# Reading a minibinder interface on HoxT

The surface this 65-residue minibinder covers on HoxT, a hydrogenase expression/formation protein from the Azotobacter group, is assembled from helices, strands and loops. It offers a nonpolar stretch of methionine, leucine, proline and valine, along with a tryptophan and several serines and arginines.

Target sequence: MHGREAIEAHYRVAGARMAGLPVYNPALTVELLGWRAVEGVGALGVLITPWCMNLFWQPPADAELPASGERAVLSLPSGDYECTLHEDERLGRHASASLCSPMQDFPGQAEARAMAGEVLRLILAVPEAGPEPSRSGLLSRRALFRRALGGAS

Starting binder: GFYELYDDAQDKLGNVGESVKIDKERVKKLFEELIKIKAEPDYEKAMKNLEEALEIIRRLFKETQ

Predicted starting complex, target first:
């Protein structure tokens, strides 16, 4: 499991490549919110950047996963979340699901944090009395964001 | 449908930071097209902007694979 600061540093380097483009919201900074290990799953959190908000997942090093660029499913008691696998020389294998892009509707970091925190609450929720994790299959990453919007208002 | 394609285009825009090479002009154009779609009340014009956004995405990710 990489540390939060190493992941944030990686995306700050990406931010240097993105700075000055209209997609880049200068009111925001790179922040990996709620980075934590989850038993049997790996580590996860919500990554805030000036150009996107992503669910960020680092599968266990020994996980059987498809090739980079393909999809993998993050399974939690709250539901299943389809992510895209990436591989980086420094970060190694990691996965992400886009929650919001672009980030122009966020006036500042506090608003982005509030949304990211609500997403974390939703994805880490444990259903009462152990129902099946799927009510209707995979949750759309955008549907998750819309649910978080309703809670954060 | 339209919303699924628009969501996919927004996802691709969010993923440009994963690439070590960035075609800045195409990223700028993609952003501009997605903003036009958000503000466009006419469905036919919004679909035209979406088609342009999808073509830009095709070019961007062809070069960054």
């Amino acid at each position: 499991m990489h540390g939060r600061e190493a992941i944030e540093a990686h995306y700050r380097v990406a931010g240097a490549r993105m700075a000055g483009l209209p997609v880049y919201n200068p009111a925001l900074t790179v922040e990996l919110l709620g980075w934590r290990a989850v038993e049997g799953v790996g580590a996860l959190g919500v990554l805030i950047t000036p150009w996107c908000m992503n669910l960020f997942w680092q599968p266990p090093a020994d996980a059987e996963l498809p090739a980079s660029g393909e999809r993998a499913v993050l399974s939690l008691p709250s539901g299943d979340y389809e992510c895209t696998l990436h591989e980086d020389e420094r970060l190694g294998r990691h996965a992400s699901a886009s929650l919001c892009s672009p980030m122009q509707d966020f006036p500042g970091q506090a608003e982005a944090r509030a949304m990211a925190g609500e997403v974390l609450r939703l994805i880490l929720a444990v259903p009462e009395a152990g129902p099946e994790p799927s009510r209707s299959g995979l949750l759309s990453r955008r549907a998750l964001f819309r649910r978080a919007l309703g809670g954060a208002s | 449908g339209f919303y699924e394609l628009y969501d996919d285009a927004q996802d691709k825009l969010g993923n440009v930071g994963e690439s070590v090479k960035i075609d800045k002009e195409r990223v700028k154009k993609l952003f501009e097209e997605l903003i036009k779609i958000k503000a466009e009340p006419d469905y036919e014009k919004a679909m035209k902007n979406l088609e342009e956004a999808l073509e830009i995405i095709r070019r961007l990710f062809k070069e960054t694979q």

Every structure and outcome here is a computed prediction, not a laboratory measurement. Each variant is built on the best design so far, the incumbent, and compared with it.

## 1. L13F/K38E

Binder Leu13, in helix 1, rests against target Val23 and Pro102, while Lys38, in helix 2, forms a salt bridge with target Asp105. The variant ranks far worse and cannot be placed reliably. Crowding by the ring or repulsion from Asp105 could be responsible.

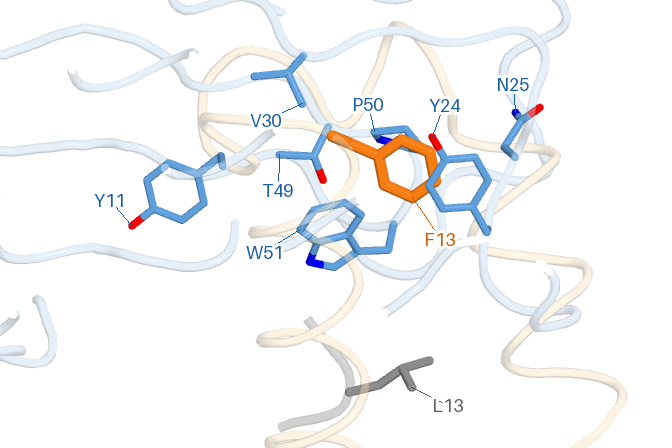
L13F overlaid on the incumbent's pose, with the old side chain gray, the new one orange, and target residues including Tyr24 and Trp51 blue. In every panel, a dashed line is a polar contact in that particular model; the text follows the consensus of the predictions, so the two can differ.

## 2. G17Q

Gly17, in the binder's first helix, hydrogen-bonds through its backbone to target Arg17. Glutamine is predicted to destabilize the complex severely. No dependable arrangement emerges, perhaps because there is little room for a side chain here.

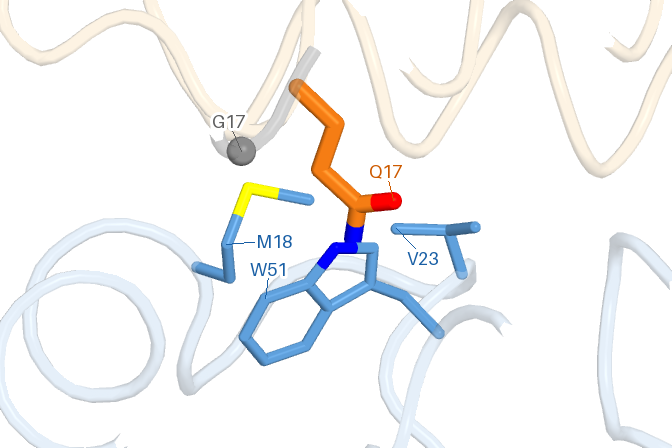
G17Q overlaid on the incumbent's pose, with target Met18, Val23 and Trp51.

## 3. D11S

Also in helix 1, Asp11 touches target Ser98 and forms a salt bridge with Arg141. Serine comes out behind in the prediction. Its contacts are uncertain, but losing the charge that pairs with arginine is a likely cost.

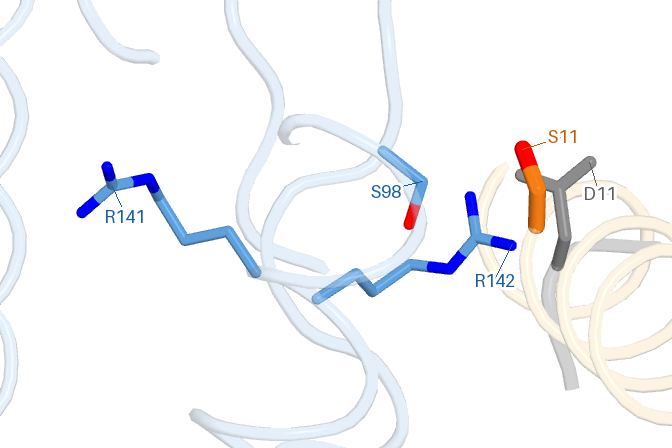
D11S with target Ser98, Arg141 and Arg142.

## 4. L13P/F31L

Binder Leu13 contacts target Val23 and Pro102, which Phe31 in helix 2 also meets, along with target Pro22 and Gln104. The pair is predicted to impair binding greatly, leaving the binder's position unresolved. Proline may disrupt the helix, and leucine may cover less surface than phenylalanine; the effects cannot be separated.

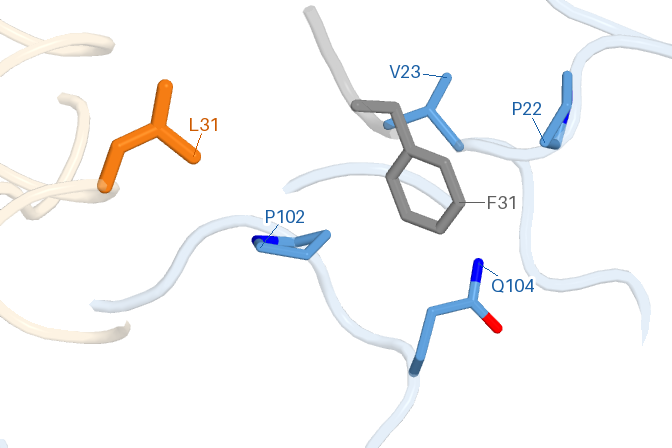
F31L overlaid on the incumbent's pose, with target Pro22, Val23, Pro102 and Gln104.

## 5. V27N

Binder Val27, in helix 2, lies against target Leu21. Asparagine ranks far worse. There is no trustworthy geometry to inspect, but a polar amide is probably a poor partner for leucine.

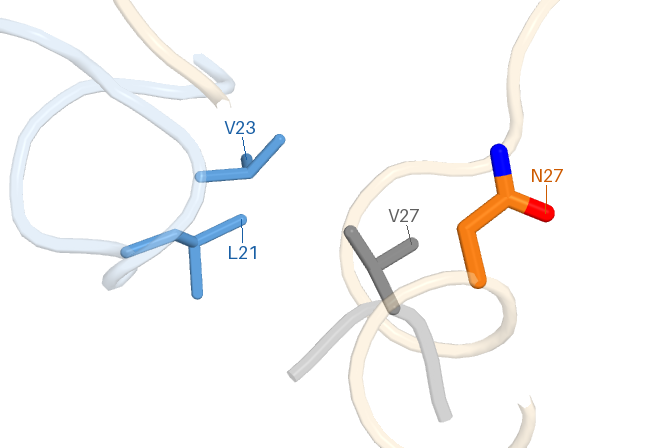
V27N overlaid on the incumbent's pose, with target Leu21 and Val23.

## 6. K24I

One helical turn earlier, binder Lys24 also leans on target Leu21. Isoleucine comes out far behind in the prediction, with no settled placement. Nonpolar character alone seems insufficient, so lysine's reach or charged tip may matter.

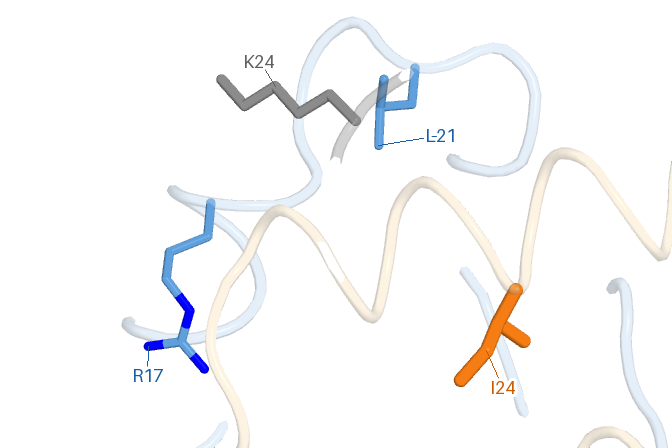
K24I overlaid on the incumbent's pose, with target Arg17 and Leu21.

## 7. K24Y

Tyrosine now replaces the same lysine beside target Leu21. This substitution is predicted to destabilize the complex greatly. Its contacts cannot be read, though a rigid ring may be a poor stand-in for a flexible, charged chain.

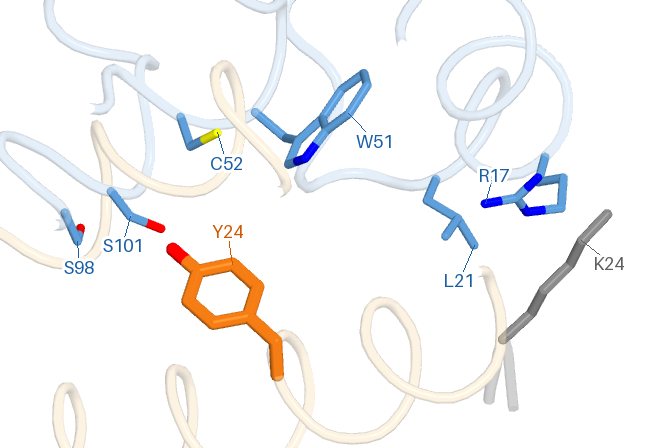
K24Y overlaid on the incumbent's pose, with target residues including Arg17 and Leu21.

## 8. Q10N/E18M

In binder helix 1, Gln10 hydrogen-bonds with target Ser101, while Glu18 hydrogen-bonds to target Tyr11 and His94 and touches His86. The variant ranks worse, and its placement is uncertain. Methionine cannot reproduce glutamate's hydrogen bonding, but this comparison alone cannot assign the loss.

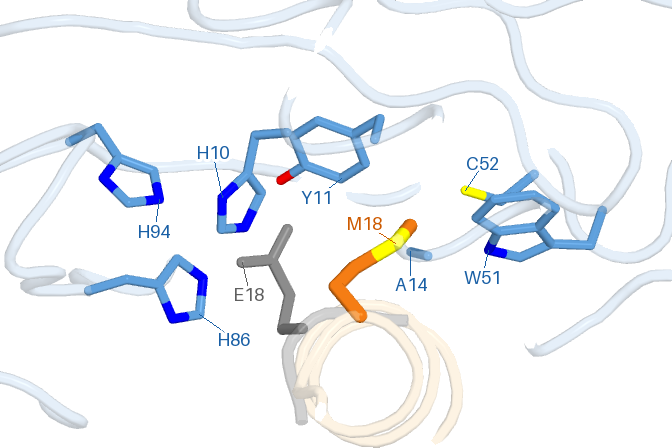
E18M with target residues including Tyr11, His86 and His94.

## 9. Q10N

Here the only change shortens binder Gln10, the partner of target Ser101. It is predicted to improve binding, and the variant becomes the incumbent.

Asn10 keeps its backbone hydrogen bond to Ser101 and nestles against that residue and target Pro102. Binder Asp11 gains a hydrogen bond to target Ser98 and a salt bridge with Arg142, which may explain the benefit. The result also points to E18M as the liability in the previous pair.

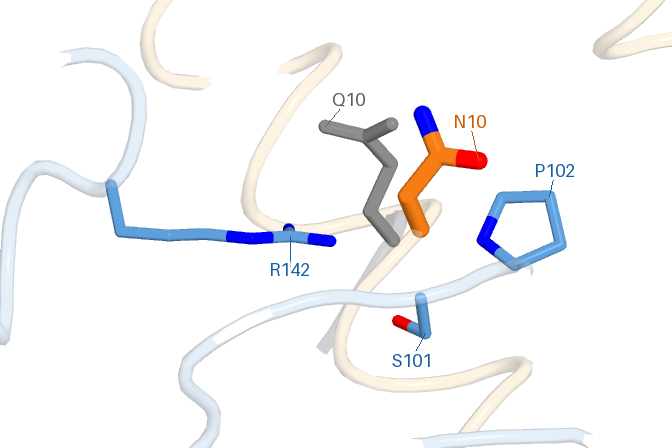
Q10N with target Ser101, Pro102 and Arg142.

## 10. D8E/G14I

In helix 1, binder Asp8 has no lasting target contact, and the Gly14 backbone hydrogen-bonds to target Trp51. Together the substitutions are predicted to stabilize the complex, and both carry forward.

The binder shifts, with Ile14 lying against Trp51 and Glu8 grazing target Arg71 and Arg141. Binder Asp7 gains a backbone hydrogen bond to Arg141 and takes over the Arg142 salt bridge from Asp11, while Asn10 now bonds to the backbone of target Ser101. Covering tryptophan with a nonpolar side chain is a plausible benefit, but neither substitution is tested alone.

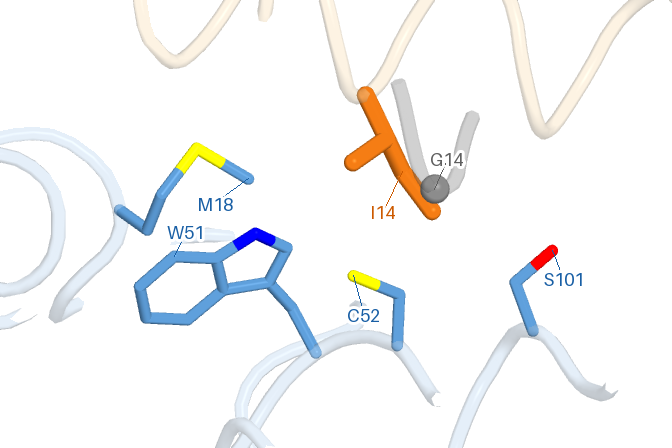
G14I with target Met18, Trp51, Cys52 and Ser101.

## 11. N10T

Binder Asn10 hydrogen-bonds to the backbone and side chain of target Ser101. Threonine comes out ahead in the prediction and joins the incumbent. Thr10 sits against Ser101 without those bonds, and binder Lys24 gains contact with target Arg17. Overall fit may matter more here than particular hydrogen bonds.

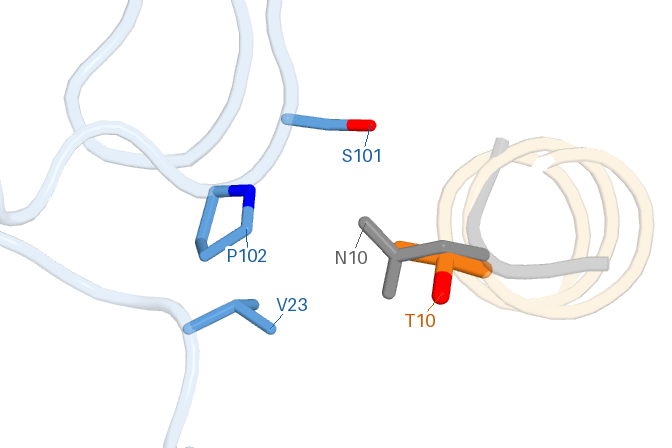
N10T with target Val23, Ser101 and Pro102.

## 12. T10Q

Binder Thr10, resting on target Ser101, returns to the starting glutamine. The variant ranks about the same, so threonine stays. Gln10 only brushes target Val23, Ser101 and Pro102. The contacts do not explain the tie, which argues against a simple rule that shorter is better here.

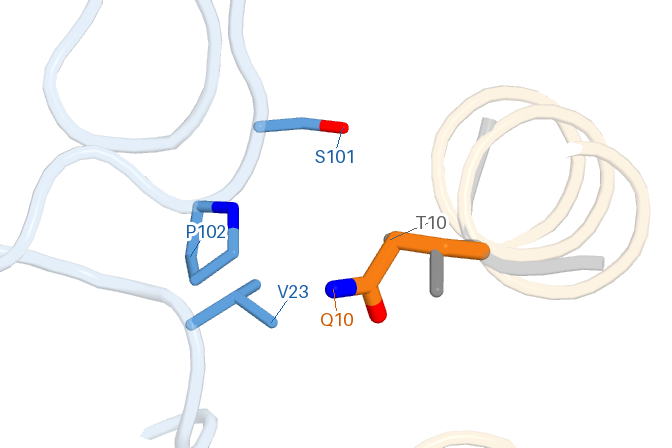
T10Q with target Val23, Ser101 and Pro102.

## 13. I14V/G17W

Binder Ile14 contacts target Trp51 and Cys52, and Gly17 lightly meets target Arg17 and Met18. The pair ranks far worse, with no reliable docking. Crowding by tryptophan would agree with the G17Q result, although trimming Ile14 may contribute.

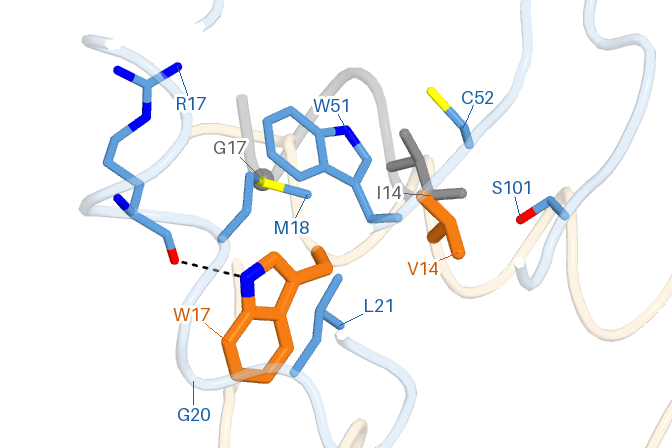
I14V/G17W with target residues including Arg17, Met18, Trp51 and Cys52.

## 14. I22M

Binder Ile22, in the loop between helices 1 and 2, touches target Arg17 and Met18 in the starting design but has no persistent partner in the incumbent. Methionine is predicted to impair binding sharply, and the complex is poorly defined. Interface contacts offer no explanation; isoleucine may help shape the loop.

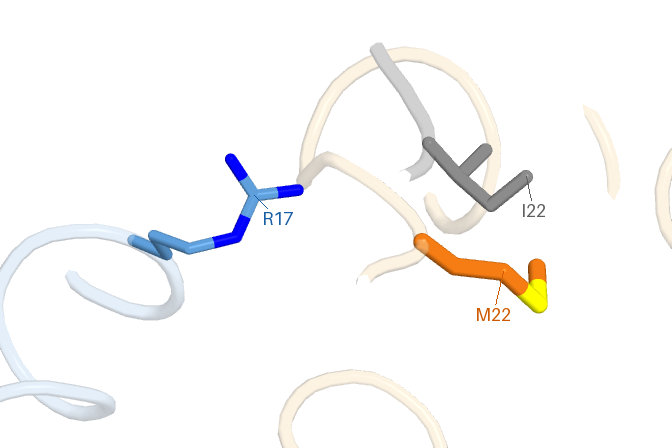
I22M overlaid on the incumbent's pose, with target Arg17.

## 15. E8I/I35Y

Binder Glu8 skims target Arg141, while Ile35 in helix 2 sits against target Pro22. The variant comes out far behind in the prediction and has no clear placement. Removing an acid near arginine, adding bulk at Pro22, or both could account for this.

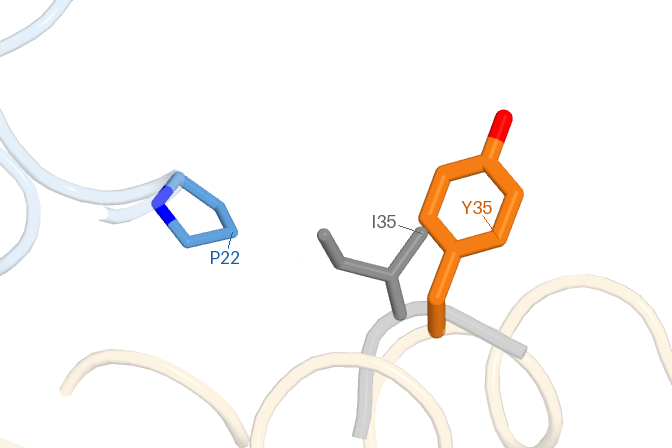
I35Y overlaid on the incumbent's pose, with target Pro22.

## 16. K24Y

In the current incumbent, Lys24 hydrogen-bonds to the backbone of target Arg17 and Ala19 and lies along Arg17 and Leu21. Tyrosine ranks worse.

The new residue contacts target Gly20 and Leu21 and bonds to the Gly20 backbone, while binder Glu18 loses contact with target Met18. Lysine's amine probably suits these backbone carbonyls better, consistent with the earlier losses at this position.

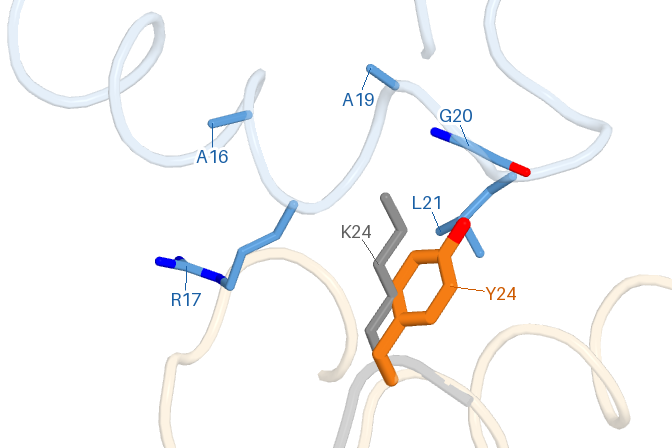
K24Y with target Ala16, Arg17, Ala19, Gly20 and Leu21.

## 17. V20G

Binder Val20, in the loop after helix 1, presses against target Arg17. Glycine is predicted to stabilize the complex and is kept.

It makes only glancing contact with Arg17. Binder Lys24 also stops packing against that arginine, and Asp11 loses a hydrogen bond to target Ser101. These losses do not explain the gain; glycine may allow a more relaxed turn.

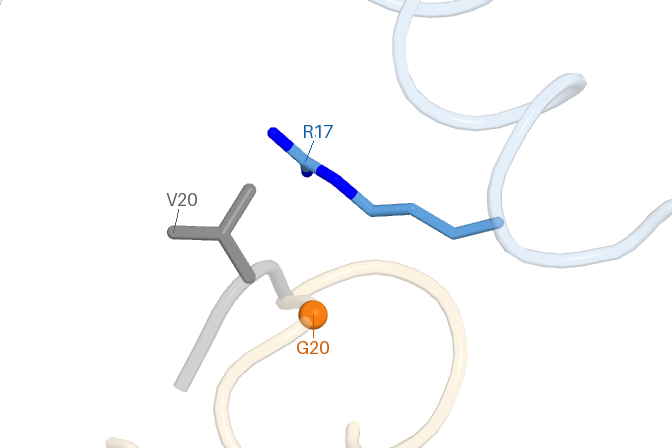
V20G with target Arg17.

## What HoxT wants from a binder

The best design overall is variant 17, which carries D8E/Q10T/G14I/V20G. It ranks far better than the start, and its interface is predicted with confidence.

Final binder: GFYELYDEATDKLINVGESGKIDKERVKKLFEELIKIKAEPDYEKAMKNLEEALEIIRRLFKETQ

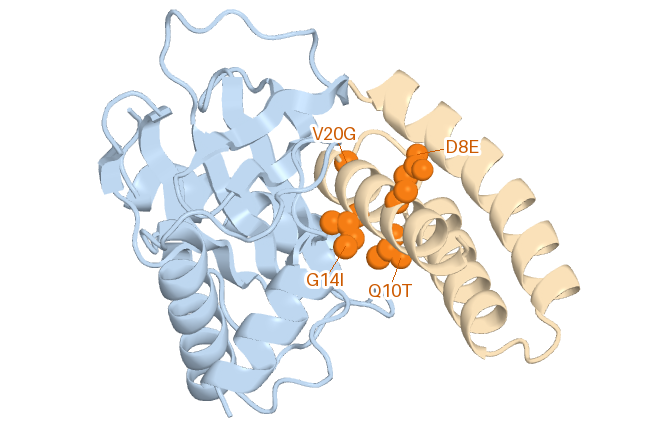
The final complex, with the target pale blue, the binder pale orange, and side chains that differ from the start as orange spheres.

The predictions favor nonpolar side chains over the target's nonpolar surface. Binder Phe31 covers target Met18, Leu21, Pro22 and Val23, Ile35 meets Pro22, and Ile14 lies against target Trp51 and Cys52. Valine is preferred to asparagine at binder position 27.

Around these, they favor well-placed charges. Binder Asp7 and Asp11 pair with target Arg142 and Arg141 respectively, Glu18 hydrogen-bonds to target Trp51 and Arg17, and Lys24 reaches the target backbone. Binder Phe61 and Gln65 add contacts around target Gly69, while Lys12 sits near the like charge of target Arg71, though no variant tests these positions.

The predictions also favor glycine at binder positions 17 and 20 and isoleucine at 22, while position 10 accepts threonine or glutamine. They argue against adding bulk at 17, removing the acid at 11 or 18, or exchanging Lys24 for isoleucine or tyrosine.